# Design review: a minibinder against a DUF305 domain-containing protein

The starting design was a 94-residue minibinder that laid two helices across a methionine-rich, mostly helical surface of a DUF305 domain-containing protein from Sphaerotilaceae. All structures and binding outcomes here were computed, not measured.

Target sequence: MNRSVATSVRLALCSTGLVVGLCGAAAAQSSNHGSEQMHKSMMSGMQHMQGMKMTGDTDKDFAMMMKMHHQQALDMAKAQVAHGKSAEMKAMAEKIIKDQSKEITQLDAWLQKNK

Starting binder sequence: DDDDDDDDDEEALEALEFFAQNDYWWVQFVLRMIRQKKAELRRLLAASNGSASARAAIRQTRRSIRSLRRWLAYFEREYNRLQRRVERLRRRAS

Predicted complex (target, then binder):
């Protein structure tokens, strides 16, 4: 059980160890900078982590923690794509969005099966 | 303009540092969880009556600690990867 979920996540992370990605958005007109959005995403994720309760099930706790980490990283990557100027970093952020969205889906599916 | 390239590097560096700082906070969070689980393990060992239920709780808590240490190693590796990218970008910008 633990190896199955951990192996899938490790394999996905290993195959995308060099993370590169892109996504565009103009919704941040009132927010002037991607760094402000990244900071907010980071702080929001910190508050969410601090509220997390461990169930005691190692596999379930891992899946929930990795999903939270990926969601936080996803929000930060979206800010980079929306506001970044560096092609290299936009490509990295797009890869993060693509790969970690896929992993969130895999983690959710596992959590649904293992309620 | 050449100023665009400098701005790109500065922004890229800032973004990488945010991702690295985020993973560093995950490291600190997991370390706190390990400390909490170790305290839980101490309580379970002290209160154990040797029952199957007590033994199962101890085993589960030990598994959680081992899993948390694997998560710690994962976030430390992610942090190190991001720091290496930061170093490369700084050399390029210098």
């Amino acid at each position: 059980m633990n190896r199955s979920v951990a192996t899938s996540v490790r394999l996905a992370l290993c195959s995308t160890g060099l993370v590169v990605g892109l996504c565009g958005a103009a919704a941040a007109q009132s927010s002037n900078h991607g760094s402000e959005q990244m900071h907010k995403s980071m702080m929001s994720g910190m508050q969410h982590m601090q509220g997390m309760k461990m169930t005691g099930d190692t596999d379930k706790d891992f899946a929930m923690m990795m999903k939270m980490h990926h969601q936080q990283a996803l929000d930060m990557a979206k800010a980079q794509v929306a506001h970044g100027k560096s092609a290299e970093m936009k490509a990295m952020a797009e890869k993060i969005i693509k790969d970690q969205s896929k992993e969130i889906t895999q983690l959710d599916a596992w959590l649904q099966k293992n309620k | 303009d050449d100023d665009d390239d400098d701005d790109d590097d500065e922004e890229a560096l800032e973004a990488l540092e945010f991702f690295a700082q985020n993973d560093y906070w995950w490291v600190q969070f997991v370390l706190r969880m390990i400390r909490q689980k170790k305290a839980e393990l101490r309580r379970l060992l002290a209160a154990s009556n040797g029952s199957a239920s007590a033994r199962a709780a101890i085993r589960q808590t030990r598994r959680s600690i081992r899993s948390l240490r694997r998560w710690l190693a994962y976030f430390e590796r992610e942090y190190n990867r991001l720091q290496r990218r930061v170093e490369r970008l700084r050399r390029r910008a210098s």

The binder's first helix set F18, F19, W25, W26 and F29 against target methionines, while its acidic beginning met the target's G84–S86 loop. The second helix ran from target G56 and T58, past F62 and M66, to salt bridges with target E88. All substitutions below were in the binder, and target residues are labelled as such.

## W26N

The W26N variant was compared with the starting design, and its predicted binding was judged far worse. Tryptophan had packed against target M49, M65, M68 and H69 and hydrogen-bonded to target Q72. With asparagine, no reliable complex emerged, probably because so short a side chain could not reproduce those interactions.

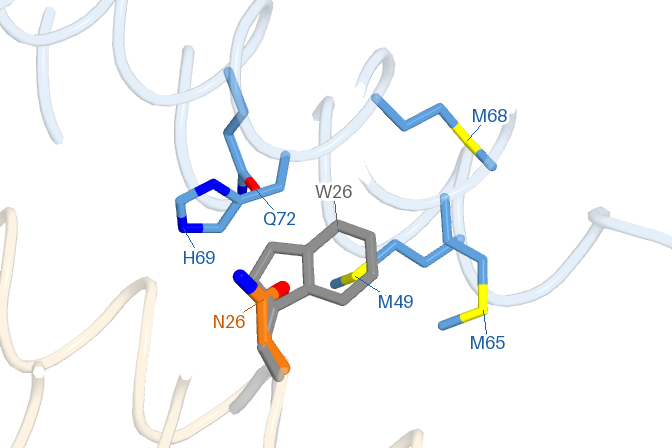
W26N overlaid on the earlier pose, with the old side chain gray, the new one orange and target M49, M65, M68, H69 and Q72 blue. Throughout, dashed lines are the polar contacts of just the one model drawn; only those that persist from model to model count as bonds in the text.

## E14K/D23L/R32N

Modelled binding after E14K/D23L/R32N deteriorated sharply, and the binder could not be placed with confidence. E14 and D23 had hydrogen-bonded to target S35 and H69, respectively, while R32 grazed target Q50. Leucine cannot replace aspartate's hydrogen bond, although any of the substitutions could have been responsible.

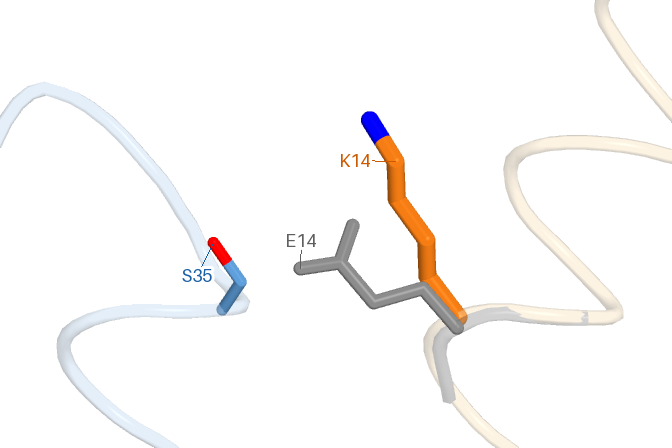
E14K overlaid on the earlier pose, beside target S35.

## E11D/L82Y

Predicted affinity for E11D/L82Y went up, making it the current lead. The shorter aspartate kept glutamate's contacts with target G84 and the K85 backbone, and added hydrogen bonds to target Q80 and the S86 backbone. Y82 reached target M92, where leucine had made no lasting contact. Either gain could have mattered.

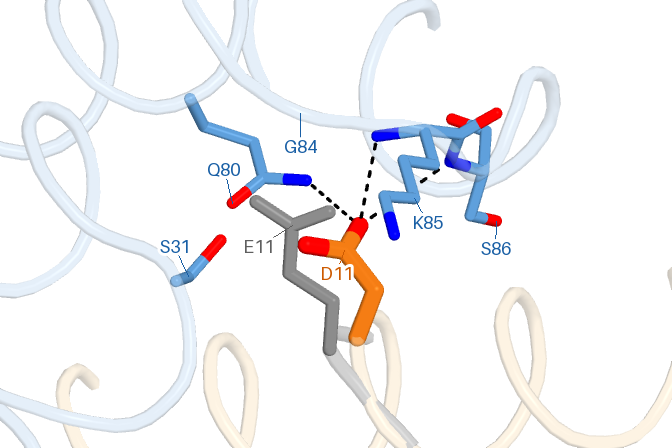
E11D near target Q80, G84, K85 and S86, with the old binder overlaid on the new pose.

## F19M

F19M was predicted to make the binder bind worse. Phenylalanine had nestled among target M38, M76, A77, M92 and I96, of which methionine retained only M76. This hydrophobic pocket appeared to suit a broad, rigid ring better than a flexible chain.

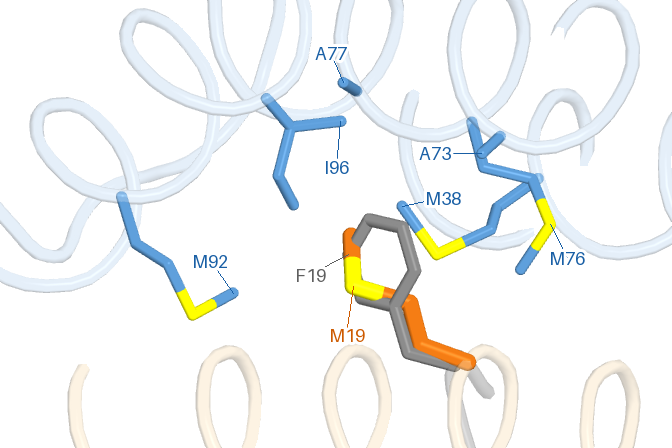
F19M among target M38, M76, A77, M92 and I96.

## F75R

Against the current lead, the computed binding of F75R was judged worse. Arginine kept phenylalanine's contact with target H69 but lost target M66, while elsewhere binder D8 gained contact with target S86. A positive charge may have been unwelcome beside this methionine and histidine patch.

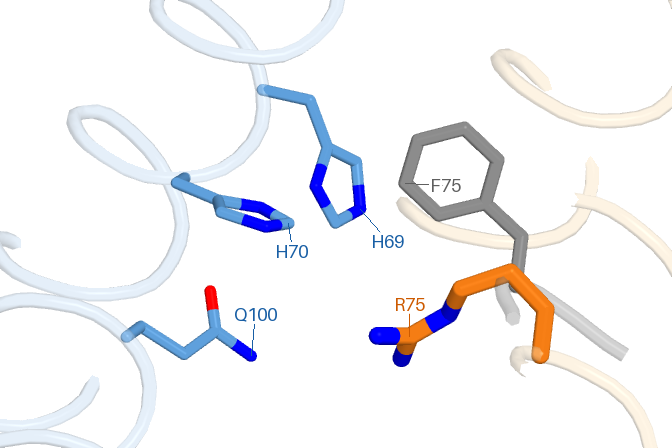
F75R near target H69, H70 and Q100, with the old binder overlaid on the new pose.

## D11N/Y24V

Predicted binding deteriorated after D11N/Y24V. Asparagine preserved aspartate's contacts, whereas V24 kept target L13 but lost tyrosine's reach to target V9. New contacts elsewhere, with target V5, V9 and S86, did not compensate. The cost may have come from the missing ring or from removing a negative charge near target K85.

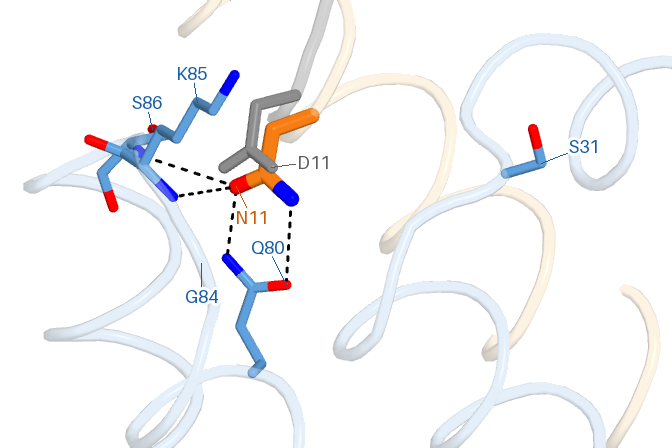
D11N beside target Q80, G84, K85 and S86.

## D11E/F19M

Predicted affinity for D11E/F19M went down, and the pose shifted. Glutamate touched target G84 without any of aspartate's hydrogen bonds, and M19 retained only target I96. Since F19M had already been unfavorable alone, the share due to D11E remained unclear.

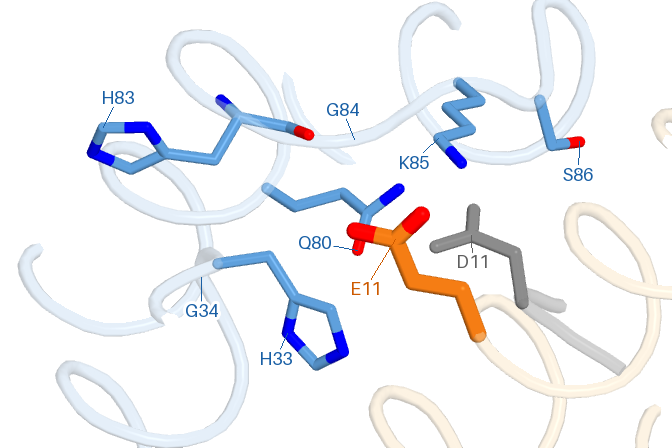
D11E beside target Q80 and H83 through S86.

## N22M/W26M/W71I

N22M/W26M/W71I made binding far worse in the prediction, leaving no dependable pose. N22 and W26 had both hydrogen-bonded to target Q72, and W71 had rested on target F62 and M65. The replacements were hydrophobic but offered neither rings nor comparable hydrogen bonding, a plausible combined cause.

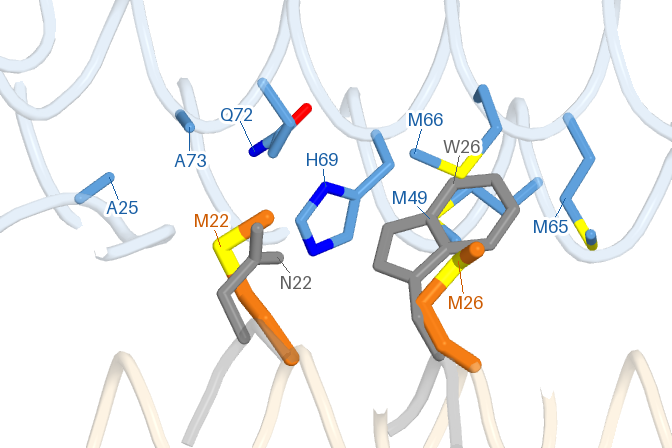
W26M and N22M near target M49, M65, H69 and Q72.

## N22S/S67G/E76Q

The modelled binding of N22S/S67G/E76Q was judged equivalent to that of the current lead, which was kept. Although the pose moved, serine preserved asparagine's hydrogen bond to target Q72 and its packing with target M42 and M76. G67 lost a faint contact with target T58, and Q76 left target V5, with no evident net cost.

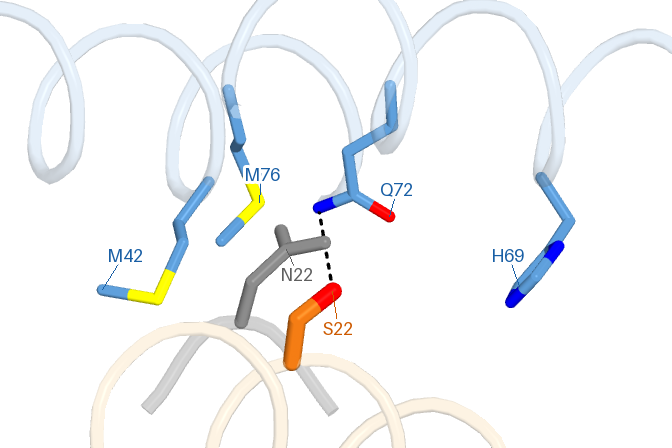
N22S among target M42, H69, Q72 and M76.

## N22A

Computed binding improved after N22A, and this variant became the current lead. Alanine kept only target M76, giving up target M42 and the hydrogen bond to target Q72. Those losses did not explain the gain. Alanine's preference for helices, or the removal of a partly buried amide, may have helped.

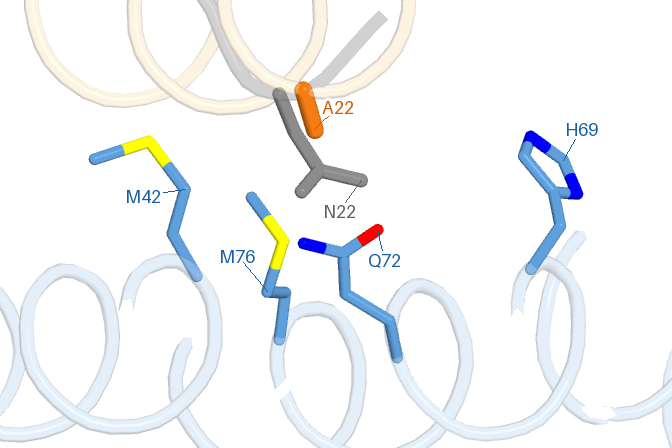
N22A among target M42, H69, Q72 and M76.

## E76D

Predicted affinity for E76D stayed about the same, and it was not carried forward. Glutamate had only brushed target A6, and aspartate made no persistent contact. Shortening a peripheral side chain while keeping its charge apparently mattered little.

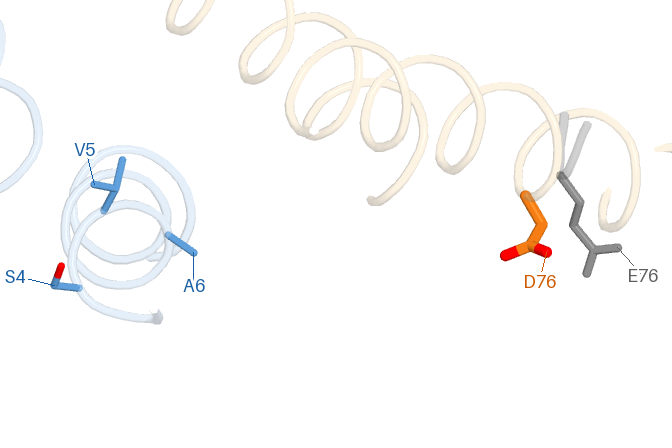
E76D near target S4, V5 and A6.

## D8Q/W25G/Q60K

D8Q/W25G/Q60K was predicted to strengthen binding and became the current lead. Q8 settled against target S86, which aspartate had only skimmed, and K60 came just within reach of target G56. G25 reduced tryptophan's packing against target M46 to light contact with target M46 and M49. That ring thus seemed dispensable, although no single substitution could be credited.

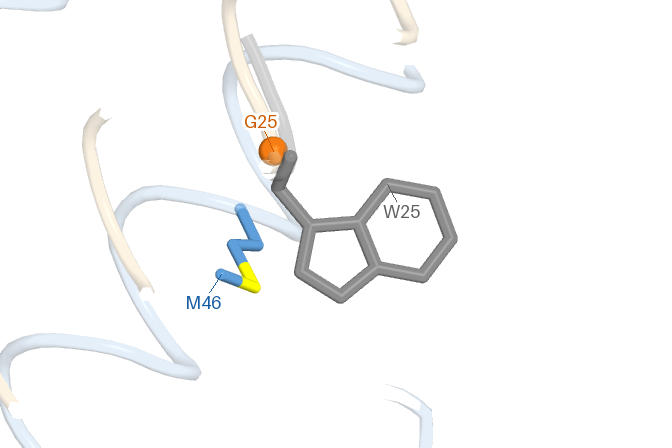
W25G beside target M46, with the old binder overlaid on the new pose.

## E14R/A15L/E78A

The predicted binding of E14R/A15L/E78A was judged far worse than the current lead's. R14 kept the hydrogen bond to target S35, and position 78 had no stable contact before or after. Where A15 had touched target M89, leucine also reached target M38, Q80 and M92. Binder F19 meanwhile lost target M38 and M92 and gained A73, suggesting that leucine crowded the ring's pocket.

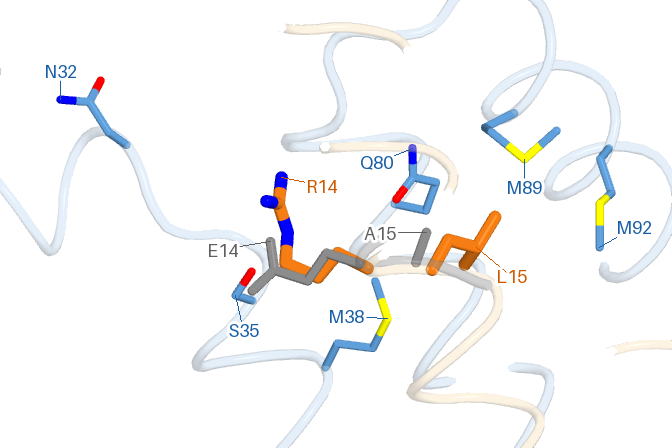
A15L and E14R near target S35, M38, Q80, M89 and M92.

## W26F/R85K

Modelled binding deteriorated greatly after W26F/R85K. Phenylalanine still lay against target M49, M65, M68 and H69, but without tryptophan's ring NH it lost the hydrogen bond to target Q72. K85 lost arginine's salt bridge to target E88. Either polar loss could have driven the decline.

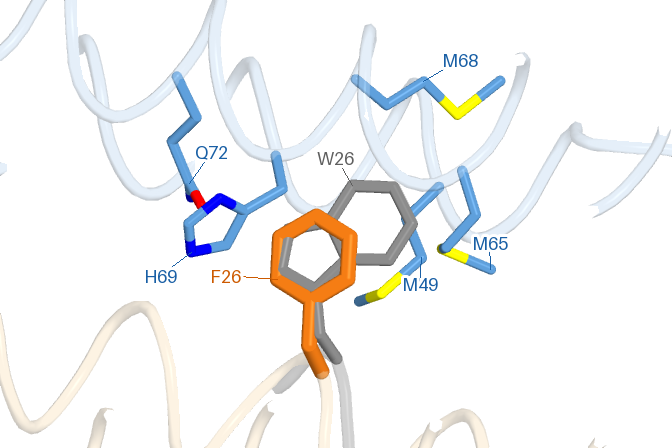
W26F among target M49, M65, M68, H69 and Q72.

## E17Q

Predicted affinity for E17Q was essentially unchanged, so the current lead stood. Glutamate had made glancing contact with target T16, and glutamine found no consistent partner. The charge here seemed to contribute little.

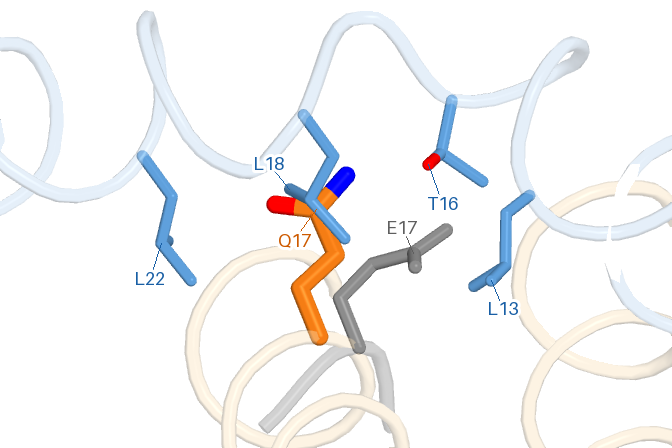
E17Q near target L13, T16, L18 and L22.

## M33N/F75V

M33N/F75V made the binder bind better in the prediction and became the current lead. N33 kept methionine's contact with target M54. Valine merely grazed target H69, where phenylalanine had covered target M65, M66 and H69. However, binder L68 gained target M65, and binder W71 picked up target M66 as binder Y74 released it. The smaller residue may have let its neighbors repack, though its effect was not isolated.

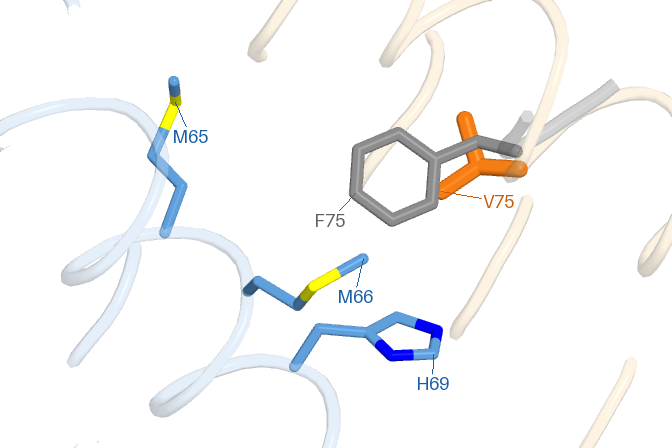
F75V beside target M65, M66 and H69.

## Q21R/S64E/E78V

For Q21R/S64E/E78V, computed binding was judged far worse, and no trustworthy pose was found. Q21 had leaned on target M42, while S64 and E78 had hydrogen-bonded to target T58 and H69 in the current lead. Larger charged residues may have fitted poorly, and valine could not supply glutamate's hydrogen bond.

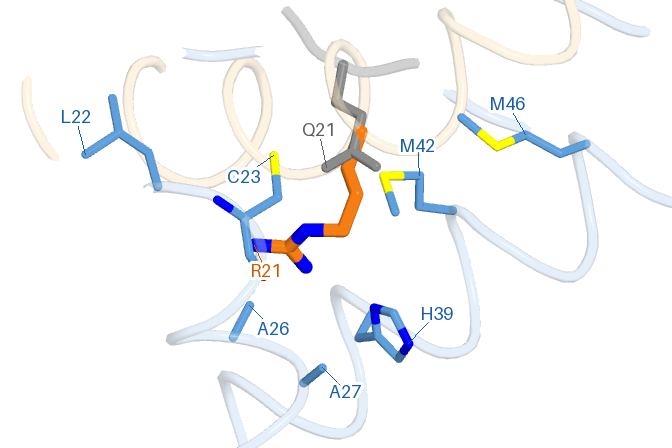
Q21R overlaid on the earlier pose, near target H39, M42 and M46.

## F18L/Q36R

Predicted binding remained comparable after F18L/Q36R, which was not adopted. Leucine kept phenylalanine's contacts with target M38, H39 and M42, suggesting that hydrophobic bulk sufficed, and position 36 stayed off the interface. Elsewhere, binder A15 gained target M38, while binder Q8, R32 and R85 lost target K85, Q50 and M92, respectively.

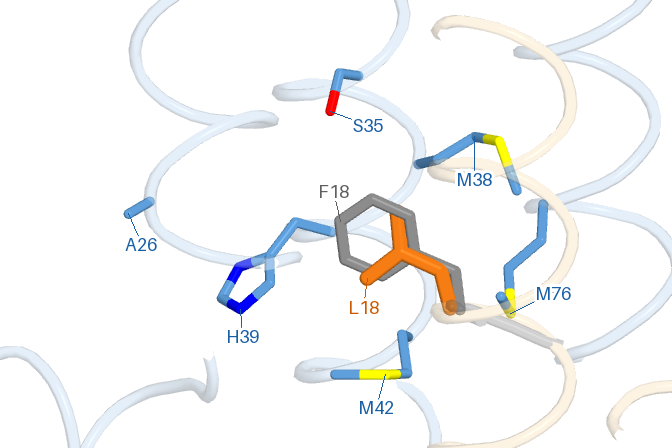
F18L beside target M38, H39 and M42.

## A12E/Y74T/E76V

Predicted affinity for A12E/Y74T/E76V went down. E12 kept alanine's contact with target M89 but brought a negative charge close to target E88, which lost its salt bridge with binder R92. Repulsion was a plausible cause. However, T74 also lost faint contacts with target H69, H70 and Q100, and V76 loosened the contact with target V5.

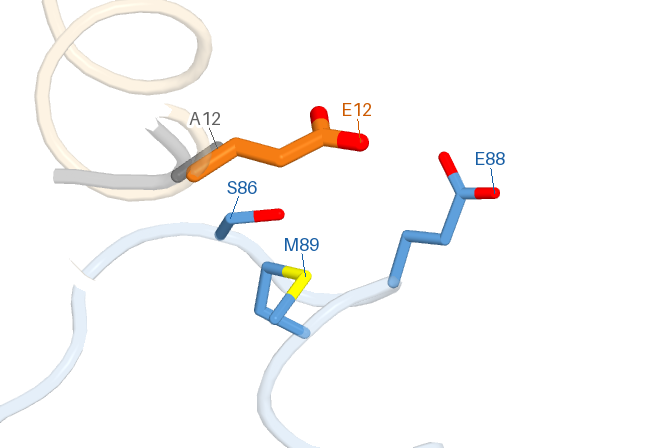
A12E beside target S86, E88 and M89.

## The final design: D8Q/E11D/N22A/W25G/M33N/Q60K/F75V/L82Y

The best design overall was the lead established by M33N/F75V, which also carried E11D/L82Y, N22A and D8Q/W25G/Q60K. Its predicted binding was far better than the starting design's, and its interface was modelled with confidence.

Final binder sequence: DDDDDDDQDEDALEALEFFAQADYGWVQFVLRNIRQKKAELRRLLAASNGSASARAAIRKTRRSIRSLRRWLAYVEREYNRYQRRVERLRRRAS

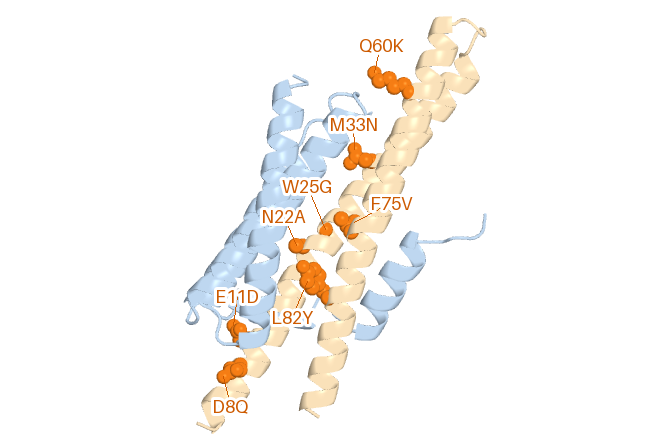
The final complex, with the target pale blue, the binder pale orange and side chains that differ from the start as orange spheres.

## What the target wants from a binder

The predictions favored aromatic anchors on the first helix: F19 in the pocket around target M76, M92 and I96, and W26 against target M49, M65 and M68, with a hydrogen bond to target Q72. Binder F29 and W71 extended this cover over the methionines. Around the anchors, small residues did well, with alanine favored at binder position 22 and retained at 12 and 15. In combined variants, binder positions 18, 25 and 75 did not need rings.

At the edges, the favored design paired D11 with the target's G84–S86 loop, D23 and E78 with target H69, S64 with target T58 and R92 with target E88.

The predictions argued against methionine at binder position 19, replacing W26, and arginine at 75. Less directly, because other substitutions came with them, they also discouraged bulk at binder position 15 and a negative charge at 12, beside target E88.